# Nanobody substitutions against a HigA family antidote protein

The target is an addiction module antidote protein of the HigA family: MNSLRNKNRKPTHPGAILREDALPELGITQGEFADRLGVSRRTVSEILHERRPVTPDMAIRLGKLLGNGAGLWLRMQQSVDVWTLEQQGDYAHIRQLKAA

The starting nanobody, numbered sequentially along its chain, is: EVQLLESGGGEVQPGGSLRLSCAASGFTISKYVTSWYRQAPGKQREWVSVISESGHTFYAESVKGRFTISRDNAKNTLYLQMSSLRAEDTAVYYCARRDSWFNPNSVDSWGQGTLVTVKP

A model of the two together, with the target as the first chain:
């Protein structure tokens, strides 16, 4: 029948996990997190509030700092980006090519 | 006193579905990170899915799009809805409580497991 996965639901932004789970678990401030990542407090704040994407550079920093690798962060961001574009953009004019 | 009891395993055809349950006792499930792992015969136990304390869900790449982790706080129960099952999903599935959502090796309590067999 239908999938349990709902395409209308926004995938979890990496900032949400950092804001709601990682920082509370670590017990550190946004300022200390920024210092440890080697980026500005504004950069961290914008990511945590889902206003700035996690770039490949940031994914590497996060993956090293938290011990869970860059790939996790990149895949989360990719899911959000694709979902967002599909909600906002018009791709209906693009037709599938015939398999060779 | 912390106990995790899995159920819902069984034999299923390829493409089939199963729903696993994990009844938790001795702690409140919504206040902890909880996760599913699996172990195929002769293989190392591997992480499958996790739900964070705040309710965010994550999946191993091999099961993404086919499995859904959820919890029912009123029943103190963790679920794994499995669909589009494949032979490689055959394993003993374990429910786990973790200290950390970002460290799959932070398990502090395991269930005893429930067997899922996907016939060839």
């Amino acid at each position: 029948m239908n999938s349990l996965r709902n395409k209308n639901r926004k995938p979890t932004h990496p900032g949400a996990i950092l804001r709601e789970d990682a920082l509370p678990e670590l017990g550190i401030t946004q300022g200390e997190f920024a210092d440890r990542l080697g980026v500005s407090r504004r950069t961290v704040s914008e990511i945590l509030h889902e206003r700035r994407p996690v770039t490949p550079d940031m994914a590497i920093r996060l993956g090293k700092l938290l011990g869970n690798g860059a790939g996790l962060w990149l895949r989360m961001q990719q899911s959000v980006d694709v979902w967002t574009l599909e909600q906002q953009g018009d791709y209906a004019h693009i037709r599938q090519l015939k398999a060779a | 006193e912390v106990q995790l009891l899995e159920s819902g395993g069984g034999e299923v055809q390829p493409g089939g579905s199963l729903r696993l349950s994990c009844a938790a006792s001795g702690f409140t499930i919504s206040k902890y990170v909880t996760s599913w792992y699996r172990q195929a015969p002769g293989k190392q136990r591997e992480w499958v899915s996790v739900i964070s304390e705040s309710g965010h869900t994550f999946y191993a790449e091999s099961v993404k799009g086919r499995f859904t982790i959820s919890r029912d706080n009123a029943k103190n129960t963790l679920y794994l809805q499995m669909s589009s099952l494949r032979a490689e999903d055959t394993a003993v599935y374990y429910c786990a409580r973790r200290d950390s959502w970002f460290n799959p090796n932070s398990v502090d309590s395991w269930g005893q497991g429930t067997l899922v067999t996907v016939k060839p």

All structures and binding outcomes here are computational estimates, and none has been measured.

## The hydrophobic patch and its acidic neighbours

Problem 1. Give a verdict on the binder substitutions F58M/W101L: tighter, looser, or the same predicted binding?

Solution. Looser, by prediction. In the starting binder, F58 in CDR2 rests against target I17 and M76. W101 in CDR3 lies against target I17, D21, L72 and W73, and its backbone hydrogen-bonds to target E25. The variant has no reliable modelled placement, so a cost from shrinking both aromatic side chains is only an inference. The start remains the working design.

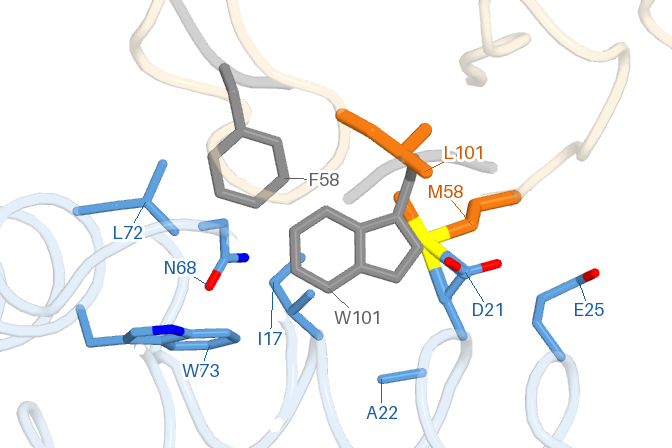
W101L and F58M near target I17, L72 and W73, with old side chains gray, new ones orange and target residues blue. Only one of the repeated predictions is pictured each time, with dashes for its possible hydrogen bonds; the discussion ignores those that don't recur across predictions.

Problem 2. Is S100R/W101M expected to leave the nanobody binding better or worse than the working design?

Solution. Worse, in the prediction. Binder S100 hydrogen-bonds to target E25. Arginine could in principle pair with that acid, but it is far longer, and it arrives together with the loss of the W101 ring. The new contacts are too uncertain to separate these effects.

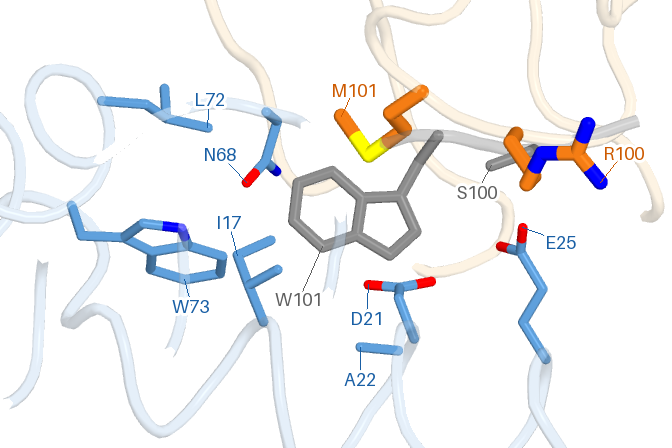
W101M and S100R, laid onto the earlier design's pose, near target I17, E25 and W73.

Problem 3. Is the S54R/F102K variant predicted to be the better binder?

Solution. No, it is predicted far worse. Binder S54 hydrogen-bonds to target D21 through both backbone and side chain, while F102 leans on target E25 and L26. No dependable arrangement emerges for the variant. Positive charge near these acids apparently cannot replace the fit of a small hydroxyl and a flat ring.

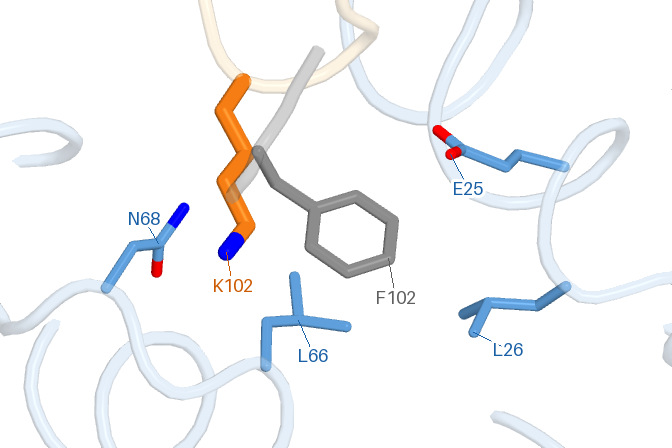
F102K beside target E25, L26, L66 and N68.

Problem 4. What is the verdict on D99L/W101K: tighter, looser, or unchanged?

Solution. Predicted binding is far looser. Binder D99 only grazes target E25, whereas W101 covers a largely hydrophobic patch. Putting charged lysine against target I17, L72 and W73 is the likelier problem, although the variant cannot be placed well enough to check.

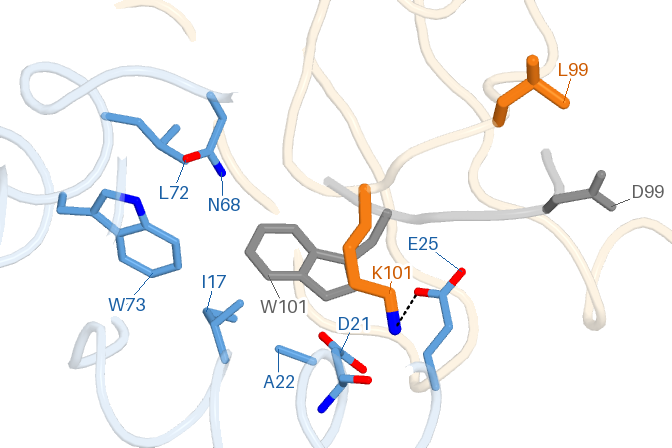
W101K and D99L with target I17, E25, L72 and W73.

Problem 5. Does S52E/S54H/W101N make for better or worse predicted binding?

Solution. Far worse, as computed. Binder S52 and S54 both hydrogen-bond to target D21. Glutamate at 52 would bring acid close to acid, and asparagine at 101 offers little nonpolar surface. Either could hurt, but there is no trustworthy structure to tell.

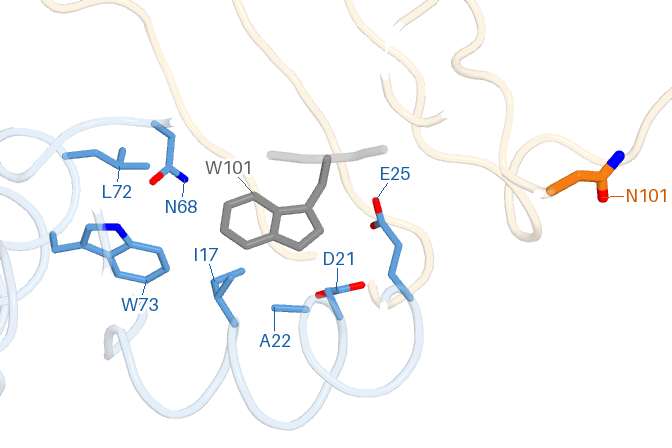
W101N, overlaid on the earlier design's pose, among target I17, D21, L72 and W73.

## CDR2 and CDR3 along the target's helices

Problem 6. Is E53K/F58L predicted to improve on the working design?

Solution. Yes, it is predicted better. Binder L58 keeps the contact with target M76 and trades I17 for T12. Nearby, the binder's T57 backbone gains a hydrogen bond to target T12, while H56 loses its own and settles against target A16. Binder E61 also gains packing against target R75.

K53, like E53, scarcely reaches target D21, though reversing the charge may ease repulsion. Neither substitution is tested alone, and both enter the working design.

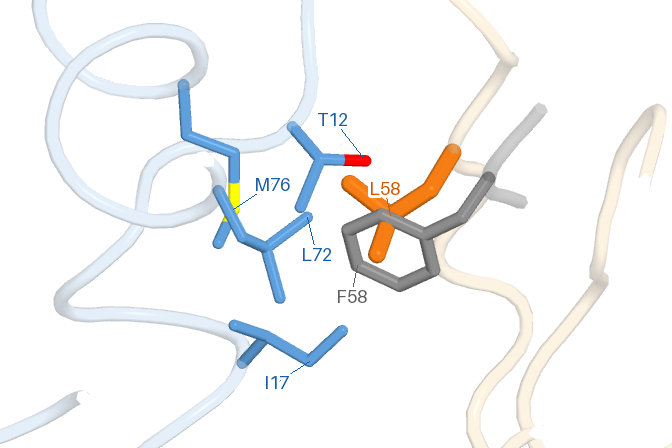
F58L among target T12, I17, L72 and M76.

Problem 7. Give a verdict on S54Q/W101V: tighter, looser, or the same?

Solution. Looser, the prediction says. Binder Q54 touches target E20 and D21 but lacks serine's hydrogen bonds. In the working design, W101 meets target I17 and W73 and bonds to E25 through its backbone, whereas V101 merely rests against E25. The binder shifts, plausibly because both loops lose their anchors.

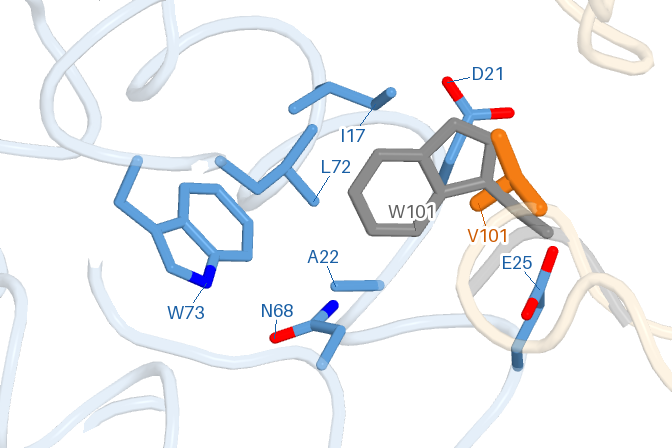
W101V with target I17, E25 and W73.

Problem 8. Should S54D/F102V bind better or worse than the working design?

Solution. It is predicted to bind far worse. Aspartate replaces a hydrogen-bond partner of target D21 with a like charge, and valine removes the ring lying on target E25 and L26. Repulsion and lost packing are reasonable guesses, since the variant's position is unresolved.

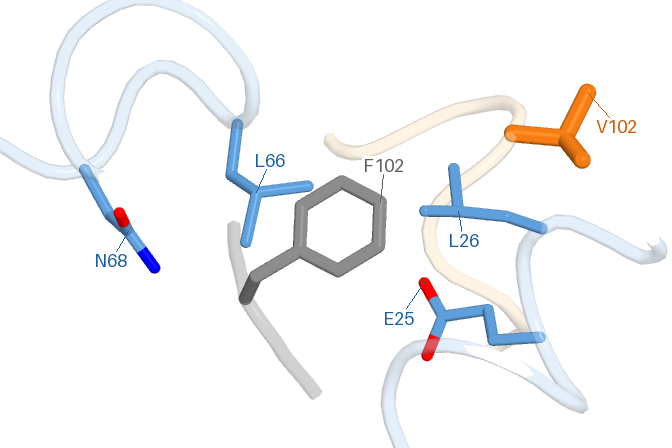
F102V, superimposed on the earlier design's pose, near target E25, L26 and L66.

Problem 9. Is W101P/N103D predicted to be the better binder here?

Solution. No, it is predicted far worse, and no convincing complex forms in the model. Proline lacks both a backbone NH and tryptophan's reach, which could cost the hydrogen bond to target E25 and the packing with I17 and W73. Binder N103 has no consistent contact, but aspartate there adds negative charge to a loop facing acids.

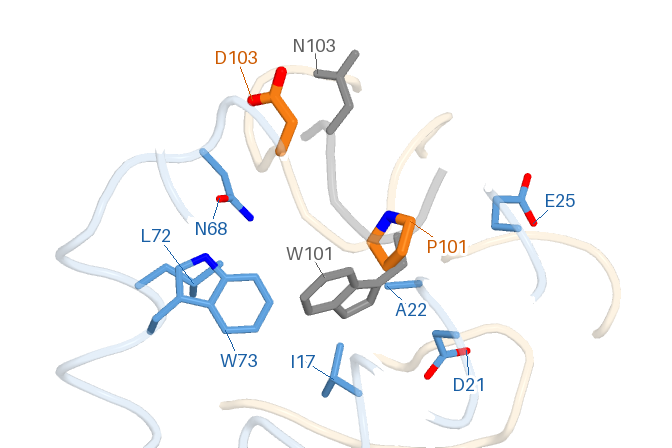
W101P and N103D with target I17, D21, E25 and W73.

Problem 10. Tighter, looser, or the same: how does L58M/D99L/W101G fare?

Solution. Modelled binding is far looser. Binder G101 keeps the backbone hydrogen bond to target E25 but loses I17 and W73, suggesting that this bond alone is insufficient. M58 meets target L72 instead of T12 and M76, and position 99 stays peripheral. The binder also shifts, and the backbones of S54 and T57 lose their bonds to target D21 and T12.

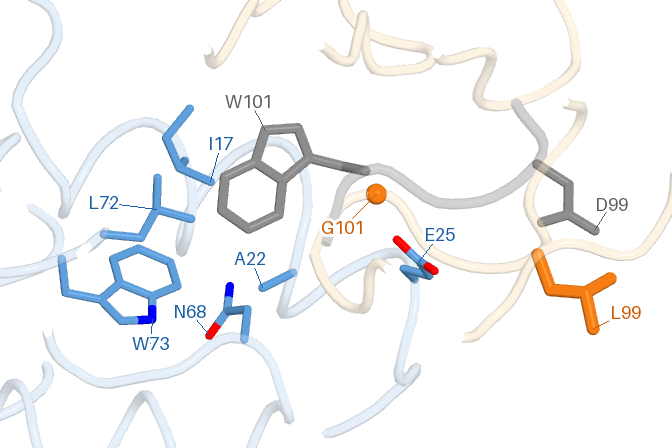
W101G and D99L near target I17, E25, L72 and W73.

Problem 11. Does K53R/H56T/F102H leave predicted binding better or worse?

Solution. Far worse, by the same estimate. Binder H56 nestles among target T12, A16, I17 and E20 and hydrogen-bonds to E20, a span threonine probably cannot cover. F102H makes the ring beside target L26 more polar, while K53R conserves charge at a marginal contact. With the new geometry uncertain, the blame cannot be divided.

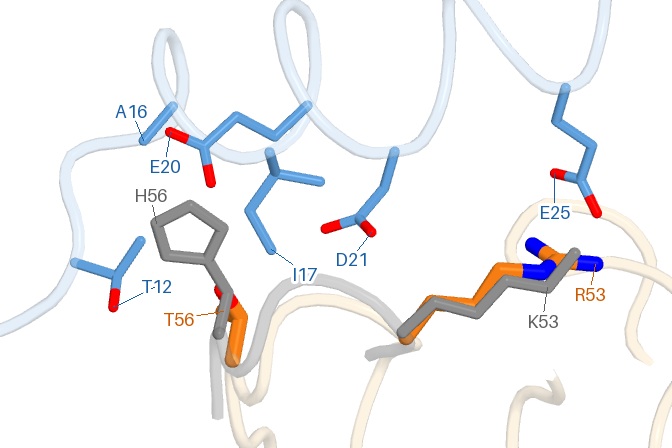
H56T and K53R beside target T12, A16, I17, E20 and D21.

Problem 12. Is L58D/F102S expected to be the stronger binder?

Solution. No, it is expected to be far weaker. Binder L58 contacts target T12 and M76, and F102 contacts target E25 and L26. The variant finds no clear placement, but an acid and a small hydroxyl are presumably poor substitutes for these nonpolar surfaces.

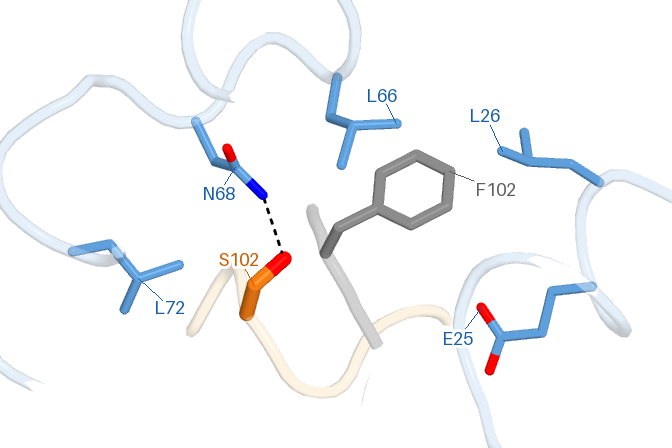
F102S near target E25, L26, L66 and L72.

## CDR3 around target E25

Problem 13. Give a verdict on V33I/D99P/W101L: tighter, looser, or the same?

Solution. Predicted binding is about the same. Binder L101 gives up target W73 but keeps I17, touches D21 and retains the backbone bond to E25. L58 moves from target T12 to I17, while I33 and P99 only brush target E25. Leucine can apparently stand in for tryptophan in this setting, so step 1 does not rule it out. The working design is unchanged.

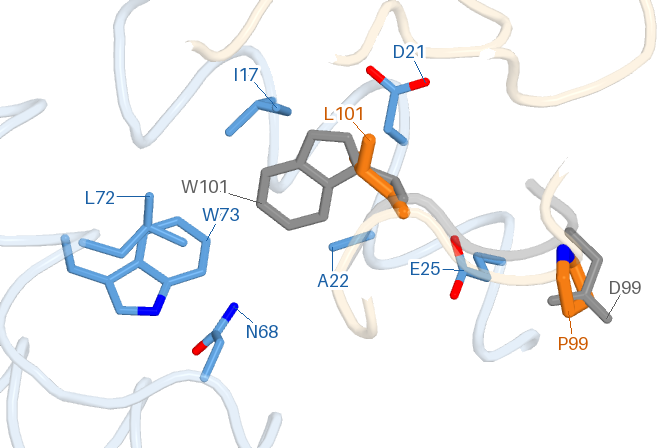
W101L and D99P with target I17, D21, E25 and W73.

Problem 14. Is binding expected to be better or worse with S54R/W101Y?

Solution. Far worse, in the model. Tyrosine keeps an aromatic ring at 101, but arginine removes the serine bonded to target D21. Step 3 shares S54R and also fares badly, which casts suspicion on it. Neither step isolates it or yields a credible structure.

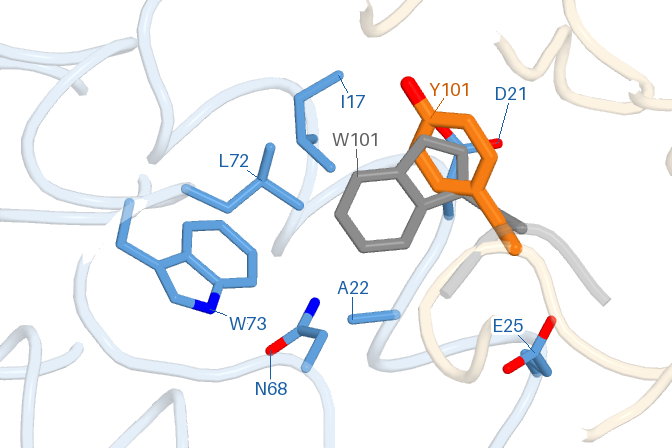
W101Y among target I17, D21, L72 and W73.

Problem 15. Is the Y59E/S100H/W101L variant predicted to be the better binder?

Solution. Yes, it is predicted better. Binder L101 and L58 behave as in step 13, but now F102 leaves target E25 and L26 for L72 and W73. The smaller leucine may let phenylalanine take over hydrophobic surface that tryptophan otherwise occupies.

H100 lacks serine's hydrogen bond to target E25, and E59 loses tyrosine's faint contact with target R9, so their own contacts do not explain the gain. All three substitutions are carried forward.

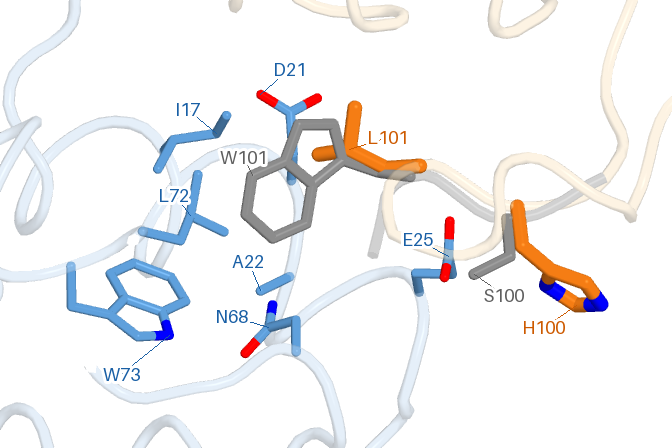
W101L and S100H near target I17, E25, L72 and W73.

## Side chains on either side of the patch

Problem 16. What is the verdict on L58F/D99L: tighter, looser, or unchanged?

Solution. Tighter, by prediction. Binder F58 keeps target I17 and reaches L72 in place of M76. L99 still only skims target E25, but H100 now lies against that acid and hydrogen-bonds to it, perhaps helped by the removal of a nearby negative charge.

Against this, binder H56 loses target T12 and A16, T57 loses its bond to T12, and binder K64 nears the like-charged target R75. Both substitutions join the working design. Position 58 thus changes in opposite directions here and in step 6, each time with a partner, so neither residue is shown to be superior.

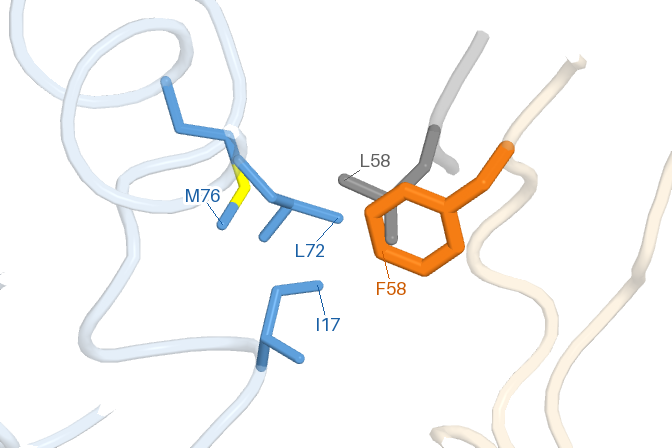
L58F beside target I17, L72 and M76.

Problem 17. Does H100S/F102L leave the nanobody binding better or worse?

Solution. Worse, as modelled. Binder S100 preserves the hydrogen bond to target E25, though not histidine's packing. F102 by now sits against target L66, N68 and W73, whereas L102 meets E25 and L66. Losing the aromatic contact with W73 is a plausible cost, evidently not offset by binder K64 moving away from target R75.

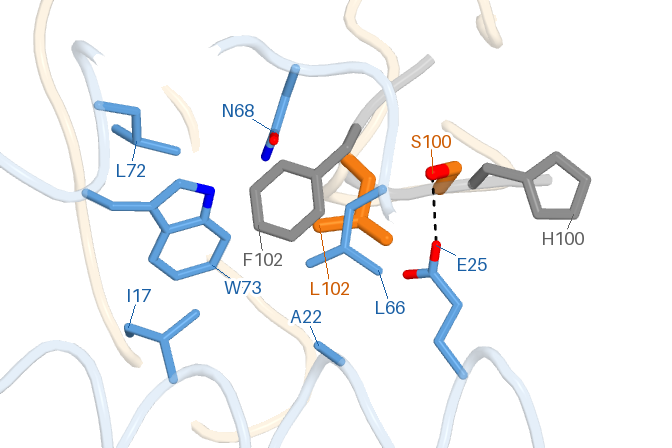
F102L and H100S with target E25, L66, N68 and W73.

Problem 18. Is V33I/H56N/H100S predicted to bind better than the working design?

Solution. No, it is predicted worse. Binder N56 keeps target I17 and the hydrogen bond to E20 and adds a bond to D21, but the S54 backbone loses its own bond to D21. I33 remains marginal, S100 again gives up packing with target E25, and F102 picks up target A22. These mixed changes do not clearly explain the decline.

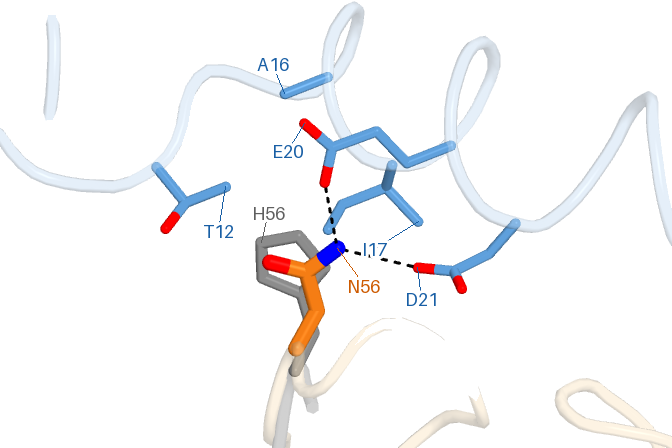
H56N near target I17, E20 and D21.

Problem 19. Give a verdict on S54A/H100S: tighter, looser, or the same?

Solution. About the same, as predicted, and the working design stays. Binder A54 loses the hydroxyl's bond to target D21 but keeps the backbone bond and touches E20. S100 still bonds to target E25. Small size may therefore matter more than the hydroxyl at 54. Since H100S is tolerated here, its companions are the likelier causes of the losses in steps 17 and 18.

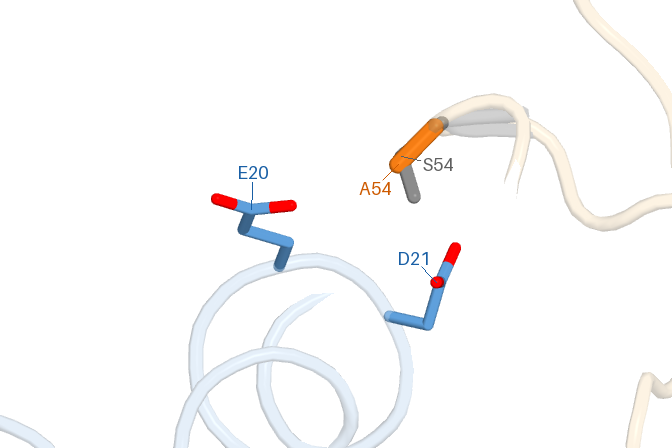
S54A beside target E20 and D21.

## The whole interface

The best design overall comes from step 16 and differs from the start by E53K/Y59E/D99L/S100H/W101L: EVQLLESGGGEVQPGGSLRLSCAASGFTISKYVTSWYRQAPGKQREWVSVISKSGHTFEAESVKGRFTISRDNAKNTLYLQMSSLRAEDTAVYYCARRLHLFNPNSVDSWGQGTLVTVKP

It is predicted to bind far better than the start, with moderate confidence in the modelled interface.

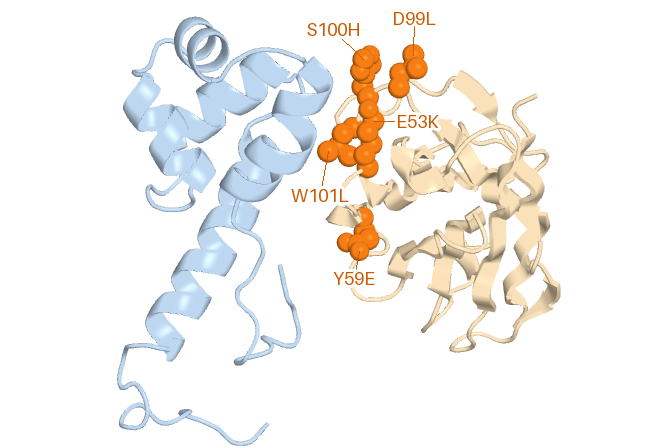
The final complex, with the target pale blue, the binder pale orange and side chains that differ from the start as orange spheres.

The predictions favor a binder that hydrogen-bonds to the target's acidic E20, D21 and E25 while covering the adjacent hydrophobic patch. For the acids, this means serine at binder position 52 and a small residue at 54 facing D21, histidine at 56 facing E20, and histidine or serine at 100 joining the backbone of 101 at E25.

For the patch, they favor phenylalanine or leucine at binder position 58 near target I17, and leucine at 101 paired with phenylalanine at 102, whose ring can then reach target L66 and W73. Tryptophan at 101 offers another way to cover W73.

Removing the binder's acids at 53 and 99 accompanies predicted gains, though always alongside other substitutions. With the same caveat, the predictions argue against bulky or acidic residues at 52 and 54, shorter side chains at 56, and small, polar or charged replacements at 58, 101 and 102.